# Nanobody mutations against a Hyphomicrobiales nucleoside phosphorylase domain-containing protein

The nanobody covers a largely hydrophobic β-strand near the target's N-terminus and the face of a neighboring helix. The target is a nucleoside phosphorylase domain-containing protein from Hyphomicrobiales. All structures and binding changes are computational predictions, and none is confirmed by experiment.

Target sequence: MITHFRPRFIVMAGICAGVEGKVNYGDVILADPTWDYQSGKRVKDKEVTSFSIAPKQISAPNIVTSRVELLRRDASVWSDIKRGWQSAPQHDLRLVVGPLASGSAVLADGQAVQDIKLQHRNLVGIEMEAYGLYDAAAYAPNPQPNAIAFKSVCDFADPDKKDSWQAYASYTSAQTVRVFFERYMHGLTARSQHS

Starting nanobody: QVQLQESGGGLVQAGDSLRLSCAASGRTLGLLTMGWFRQAPGKEREFVAASFVLDEYADSVKGRFTISRNNAKNTVYLQMNSLKPEDTAVYYCVAMSFYIIGINLDPSLFNYWGQGTQVTVSS

Co-folded model of the target and the binder:
């Protein structure tokens, strides 16, 4: 018998393609907002300018973003995570909170990335799952879970760049989930049991 | 697509140990939650254990079973000690692309299922 309302979490840790110039290999993205880049309608008409219906966007929960901002500003977190990986990239590891597009296709085409940038000029990454997670949480029965998607940059979806940092990106996103729960788990989960 | 292949089942006596393995293959875009469900004859599928960043266990196996993983090989292991006849079941490897806190793990949450491996514990 459940006698207390309790906030719950649904957490995703994974990899994504980054937007070159905004993020670098291994950088961790908290999805905020996320949208399905395939749900928009795009019509080509050479005589009439077409429009896309703006896709539904879902933001990360405020309880999550406020804690993530504390992590982002703690430089020791990112230097410690980077130091834990043999042969990490030379650039500093960082966390970015920003727009992340989701879709059903694996992208290997740099033109597809440019097309998705038209949907949100501040796009920082593209992957397949964050919108589905946030959408499922938004329509769940009460008490609704807090959805969290941490996605780390493994490539830039560029056919001319074959390098992939999948192992490092998988590591950085998983370590970010670990640090987030180690620092904030009691405050997020224990409080829900008493509210 | 992710495909799961279990191994390590068999027939043992009560008190014995077994180690199950499950290798995930195929394209994956992130860290999977991997785990085990079991189904005894005539019963519903029952949660056993799952691993993501954190490990979870069913109450009936806590202290006897240990889940572990090798992320480089996309492989999860279930070390089953002090086996009882009640542990007799088909053990299914499972995976999903997210982790859930605050509710019991239901079979419908898992996108990927292995074919199952039989564990039989004789008295």
């Amino acid at each position: 018998m459940i006698t207390h309302f309790r906030p719950r979490f649904i957490v995703m840790a994974g990899i994504c393609a980054g937007v070159e110039g905004k993020v670098n290999y291994g950088d961790v993205i908290l999805a905020d907002p996320t949208w399905d880049y395939q749900s928009g309608k795009r019509v080509k008409d050479k005589e009439v300018t077409s429009f896309s219906i703006a896709p539904k966007q879902i933001s990360a929960p405020n309880i999550v973003t406020s804690r993530v901002e504390l992590l982002r500003r703690d430089a020791s977190v990112w230097s410690d995570i980077k130091r834990g990986w043999q042969s990490a990239p030379q650039h500093d590891l960082r966390l970015v909170v920003g727009p992340l597009a989701s879709g059903s296709a694996v992208l290997a085409d740099g033109q597809a990335v440019q097309d998705i940038k038209l949907q949100h000029r501040n796009l920082v990454g593209i992957e397949m799952e964050a919108y589905g997670l946030y959408d499922a949480a938004a329509y769940a029965p009460n008490p609704q879970p807090n959805a969290i998607a941490f996605k780390s940059v493994c490539d830039f979806a560029d056919p001319d760049k074959k390098d992939s940092w999948q192992a490092y990106a998988s590591y950085t996103s998983a370590q970010t989930v670990r640090v987030f729960f180690e620092r904030y788990m009691h405050g997020l989960t224990a409080r829900s049991q008493h509210s | 697509q992710v495909q799961l292949q279990e191994s390590g089942g068999g027939l043992v006596q009560a008190g014995d140990s077994l180690r199950l393995s499950c290798a995930a293959s195929g394209r994956t875009l992130g860290l999977l939650t991997m785990g085990w469900f079991r189904q005894a004859p005539g019963k519903e599928r029952e949660f056993v254990a799952a691993s993501f960043v954190l490990d979870e266990y069913a109450d009936s196996v806590k202290g006897r079973f240990t889940i572990s993983r090798n992320n480089a090989k996309n492989t999860v292991y279930l070390q089953m000690n002090s086996l009882k006849p009640e542990d007799t079941a088909v053990y299914y490897c499972v995976a999903m692309s997210f982790y859930i806190i605050g509710i019991n793990l239901d079979p419908s949450l898992f996108n990927y299922w292995g074919q199952g491996t039989q564990v039989t514990v004789s008295s």

Numbering is sequential along each chain and follows no antibody scheme. Initially, binder Y99 and I101 in CDR3 form backbone hydrogen bonds with target V11 and F9, while L29 and L31 in CDR1 do likewise with target I15 and A13. Each mutant is made from and compared with the current lead, at first the starting nanobody.

(1) I101L, in CDR3, is predicted to be neutral, and the lead stays unchanged. Leucine keeps the backbone bond and packing with target F9 but trades target F181 for M185 and L188. This hydrophobic patch appears to accept either aliphatic shape.

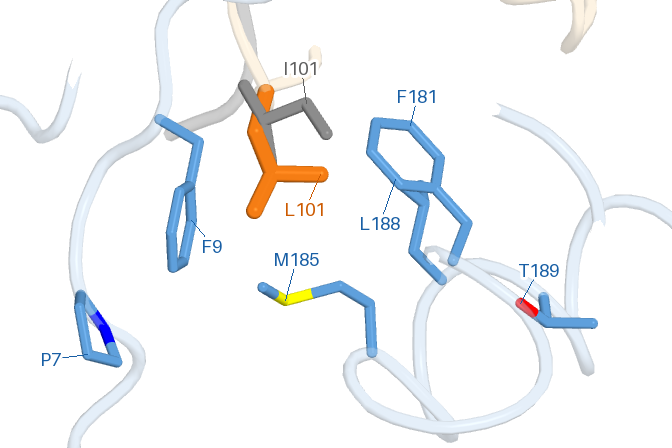
I101L beside target F9, F181, M185 and L188, with the old side chain gray, the new one orange and target residues blue. These views use one predicted model apiece and draw its polar contacts as dashes; some don't hold up in repeat predictions, and the text doesn't count them.

(2) V53W in CDR2 with G102E in CDR3 ranks far lower and is discarded. In the lead, V53 rests against target V177 and R178, and G102 grazes target R8. The mutant cannot be placed reliably on the target, so contacts do not explain the loss.

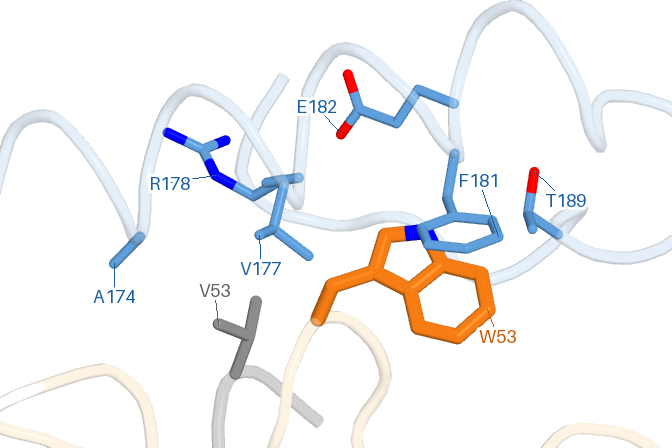
V53W with target V177, R178 and F181.

(3) F52N in CDR2 with F98S in CDR3 gives a large predicted loss and is dropped. The phenylalanines lie against target A13 and I10, respectively. Removing both rings plausibly costs hydrophobic packing, although the mutant yields no dependable binding geometry to inspect.

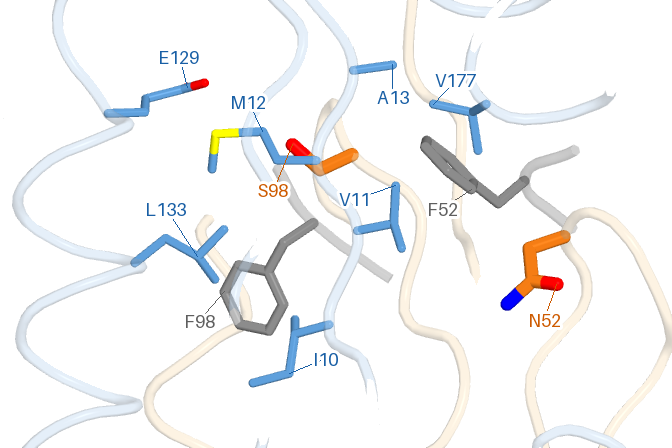
F52N and F98S with target I10, M12 and A13.

(4) G30I, in CDR1, is predicted to boost binding and becomes the current lead. Glycine only skims target A13, G14 and I15, whereas isoleucine offers a nonpolar side chain to S170 and Y171 on the target helix. The nanobody shifts: binder R27 gains a salt bridge with target E129, and binder L31 settles against target G14 and S170. These gains apparently outweigh losing the CDR1 backbone bonds and the contact of binder L29 with target M128.

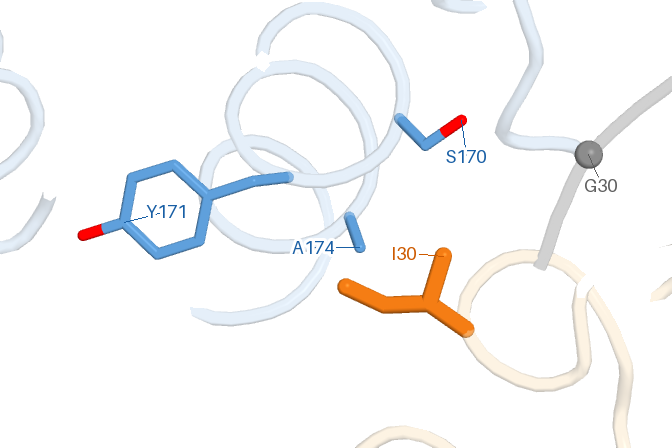
G30I with target S170, Y171 and A174, the old binder superimposed on the new pose.

(5) L54F, in CDR2, leaves predicted binding about the same and is not retained. Phenylalanine keeps leucine's contact with target F181 and reaches E182, but binder V53 loses target V177 and F181. The changes may cancel.

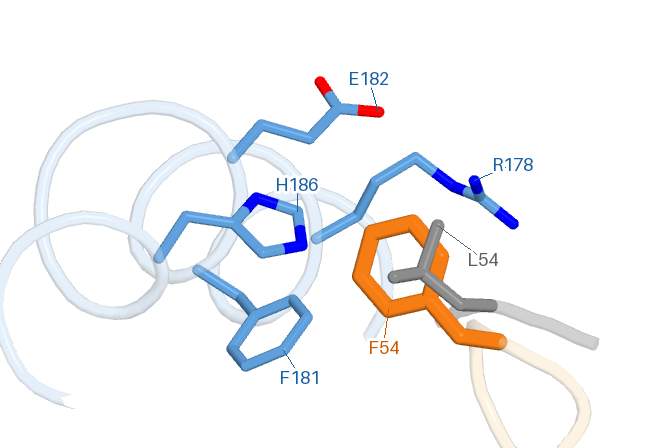
L54F with target R178, F181 and E182.

(6) Predicted binding is far weaker with the CDR3 pair F98L and Y99S, and the lead stands. L98 retains target I10 and M12 but loses L133. S99 keeps the backbone bond to target V11 but lacks tyrosine's packing against F181. Binder R27 also loses its salt bridge. Backbone pairing alone seems insufficient here.

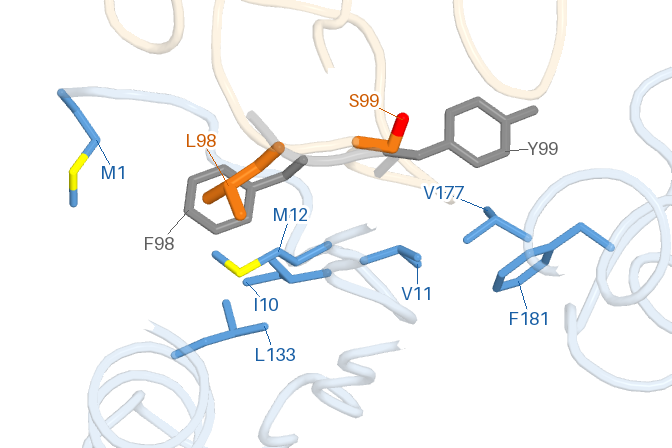
F98L and Y99S with target I10, M12, L133 and F181.

(7) L54R with F98N ranks lower and is set aside. R54 still meets target F181 and adds T189, but N98 keeps only target I10, losing M12 and L133. A polar amide is probably a poor match for those nonpolar side chains, though its effect is not isolated.

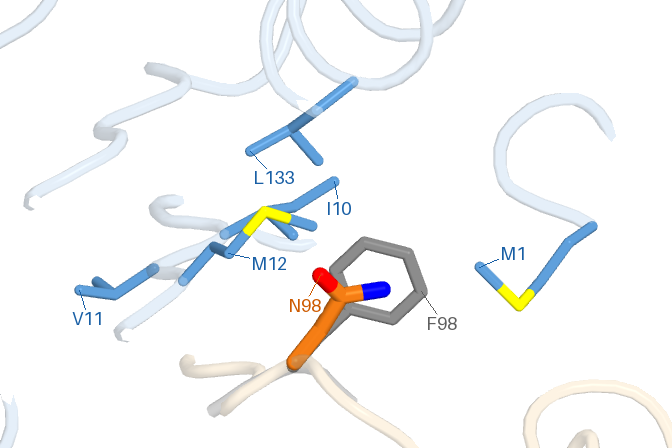
F98N with target I10, M12 and L133.

(8) Y99E and L109N, both in CDR3, are predicted to be deleterious together and are not kept. The pose shifts, and E99 holds the backbone bond to target V11 without covering F181. N109 gives up leucine's contact with target M1. Either loss of hydrophobic packing could contribute.

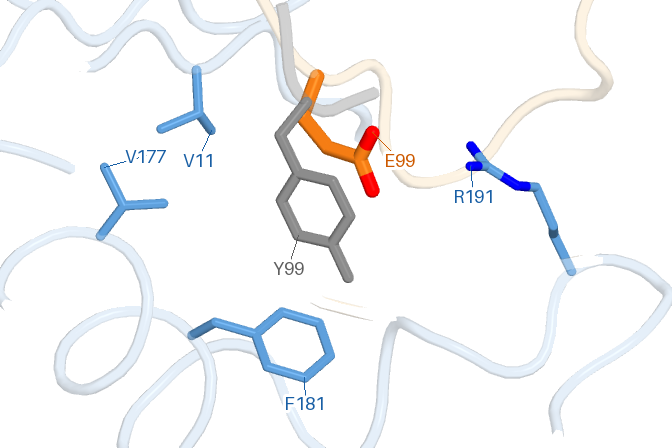
Y99E with target V11, V177 and F181.

(9) F98H with I101Y is predicted to diminish binding, leaving the lead in place. H98 loses target L133. Y101 reaches target R6 and T189 but gives up M185 and a backbone bond to R8. In the shifted pose, binder V53 and L54 both leave target F181, and new packing elsewhere apparently fails to compensate.

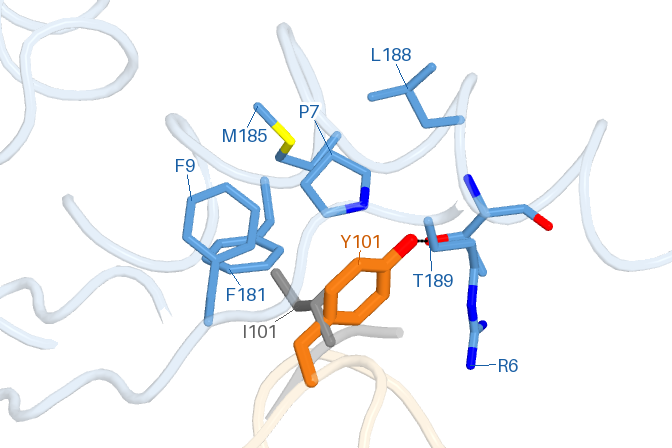
I101Y with target R6, F9, F181 and T189.

(10) L54G with Y99R brings a predicted loss and is dropped. R99 preserves tyrosine's contacts with target V11 and F181, but G54 has no side chain to cover F181, and binder V53 leaves target V177. The cost may come from lost CDR2 packing, a charge beside nonpolar residues, or both.

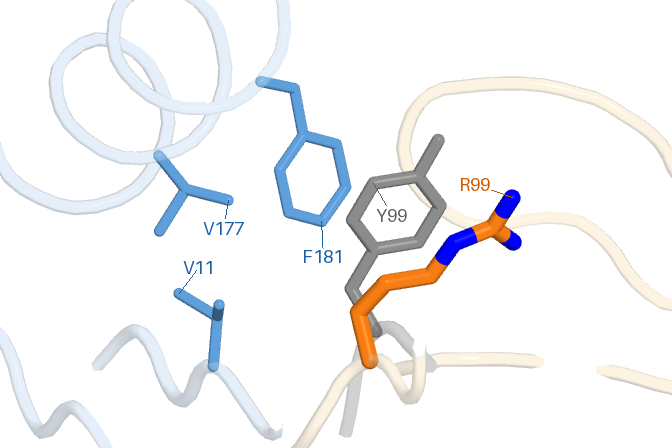
Y99R with target V11, V177 and F181.

(11) F52M with F98S ranks far lower and is discarded. M52 does not hold phenylalanine's contact with target V177, and S98 retains target M12 but loses I10 and L133. Binder I30 and V53 also lose helix contacts, suggesting a wider loosening that extra packing by binder Y99 cannot offset.

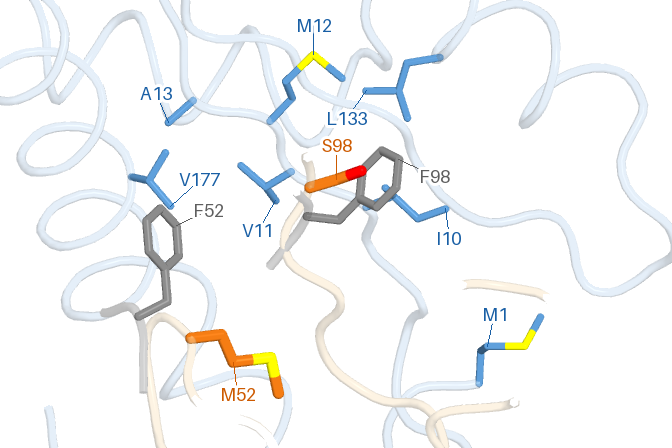
F52M and F98S with target I10, M12, L133 and V177.

(12) The CDR3 pair S97R and I103F gives a predicted gain and joins G30I in the current lead. Where serine makes only glancing contact, R97 lies along target M12, hydrogen-bonds to the A13 backbone and forms a salt bridge with E129, although it nears the like charge of K151. F103 exchanges target F5 and P7 for R8, I10 and P145. The pose shifts, and binder V53 loses target V177 and F181. Either mutation could supply the benefit.

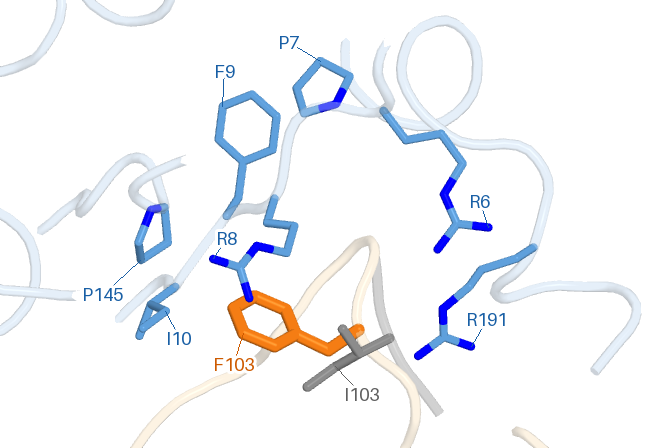
I103F with target R8, I10 and P145.

(13) With L54F and Y99N, predicted binding is weaker, and neither is kept. F54 adds target E182 and T189. N99 gains a hydrogen bond to the target V11 backbone but loses F181. As the pose shifts, binder R97 loses target M12 and A13, and binder I30 loses target Y171. Because L54F alone is neutral on an earlier lead, Y99N is the likelier cause.

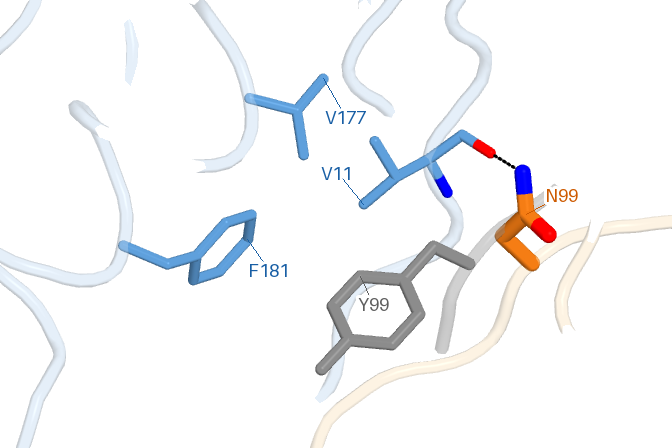
Y99N with target V11, V177 and F181.

(14) V53F with F98V ranks higher and becomes the current lead. V53 contacts only target R178, whereas F53 spans V177, R178 and F181. F98 contacts only target I10 at this stage, whereas V98 meets I10, V11 and M12. An aromatic ring plausibly suits the helix face and β-branched valine the strand, but their contributions are not separated.

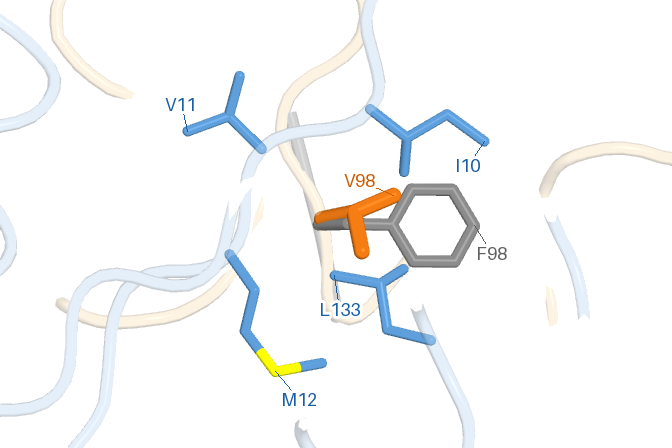
F98V with target I10, V11 and M12.

(15) L54K with Y99M is predicted to be neutral and is not adopted. K54 leaves target F181 and only brushes M185. M99 keeps the backbone bond to target V11 and packs against V177 instead of F181, while binder F53 trades target V177 for M185. Hydrophobic coverage appears to be redistributed at little cost.

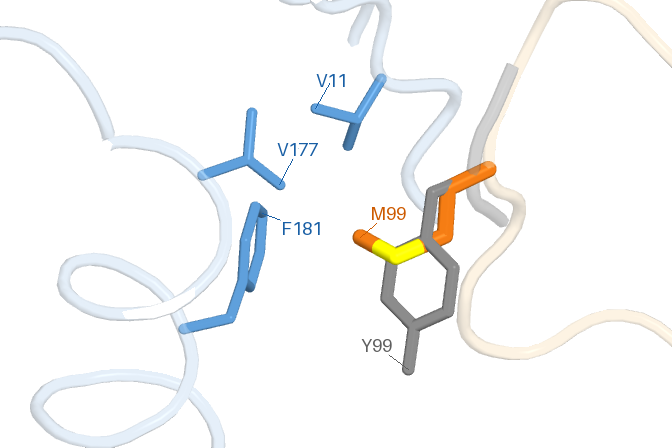
Y99M with target V11, V177 and F181.

The best design overall is mutant 14, carrying G30I, V53F, S97R, F98V and I103F. It ranks far higher than the starting nanobody, and its interface is predicted with confidence.

Final sequence: QVQLQESGGGLVQAGDSLRLSCAASGRTLILLTMGWFRQAPGKEREFVAASFFLDEYADSVKGRFTISRNNAKNTVYLQMNSLKPEDTAVYYCVAMRVYIIGFNLDPSLFNYWGQGTQVTVSS

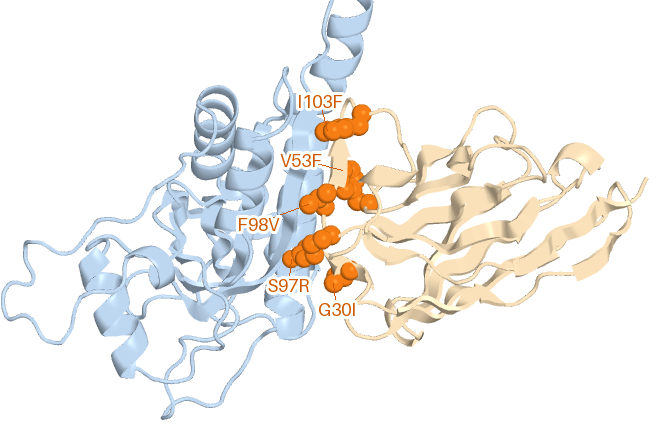
The final complex, with the target pale blue, the binder pale orange and side chains that differ from the start shown as orange spheres.

The predictions favor a binder that pairs its CDR3 backbone with the target strand and surrounds that pairing with hydrophobic side chains. Binder positions 99 and 101 supply the backbone bonds to target V11 and F9. Position 99 accommodates tyrosine or methionine, and position 101 isoleucine or leucine. Binder V98, I100 and F103 cover target I10. On the target helix, the predictions favor isoleucine at binder position 30, the only individually isolated gain, against target S170, Y171 and A174. Binder F52, F53 and L54 cover the patch around target V177 and F181, with position 54 tolerating some variation. Arginines at binder positions 27 and 97 complement target E129.

The predictions disfavor mutants with small polar or charged residues at binder position 99, polar residues at 98, or replacements of F52, although all of this evidence comes from paired mutations. Extra bulk or an extra hydrogen bond brings no assured predicted gain when existing hydrophobic packing is lost.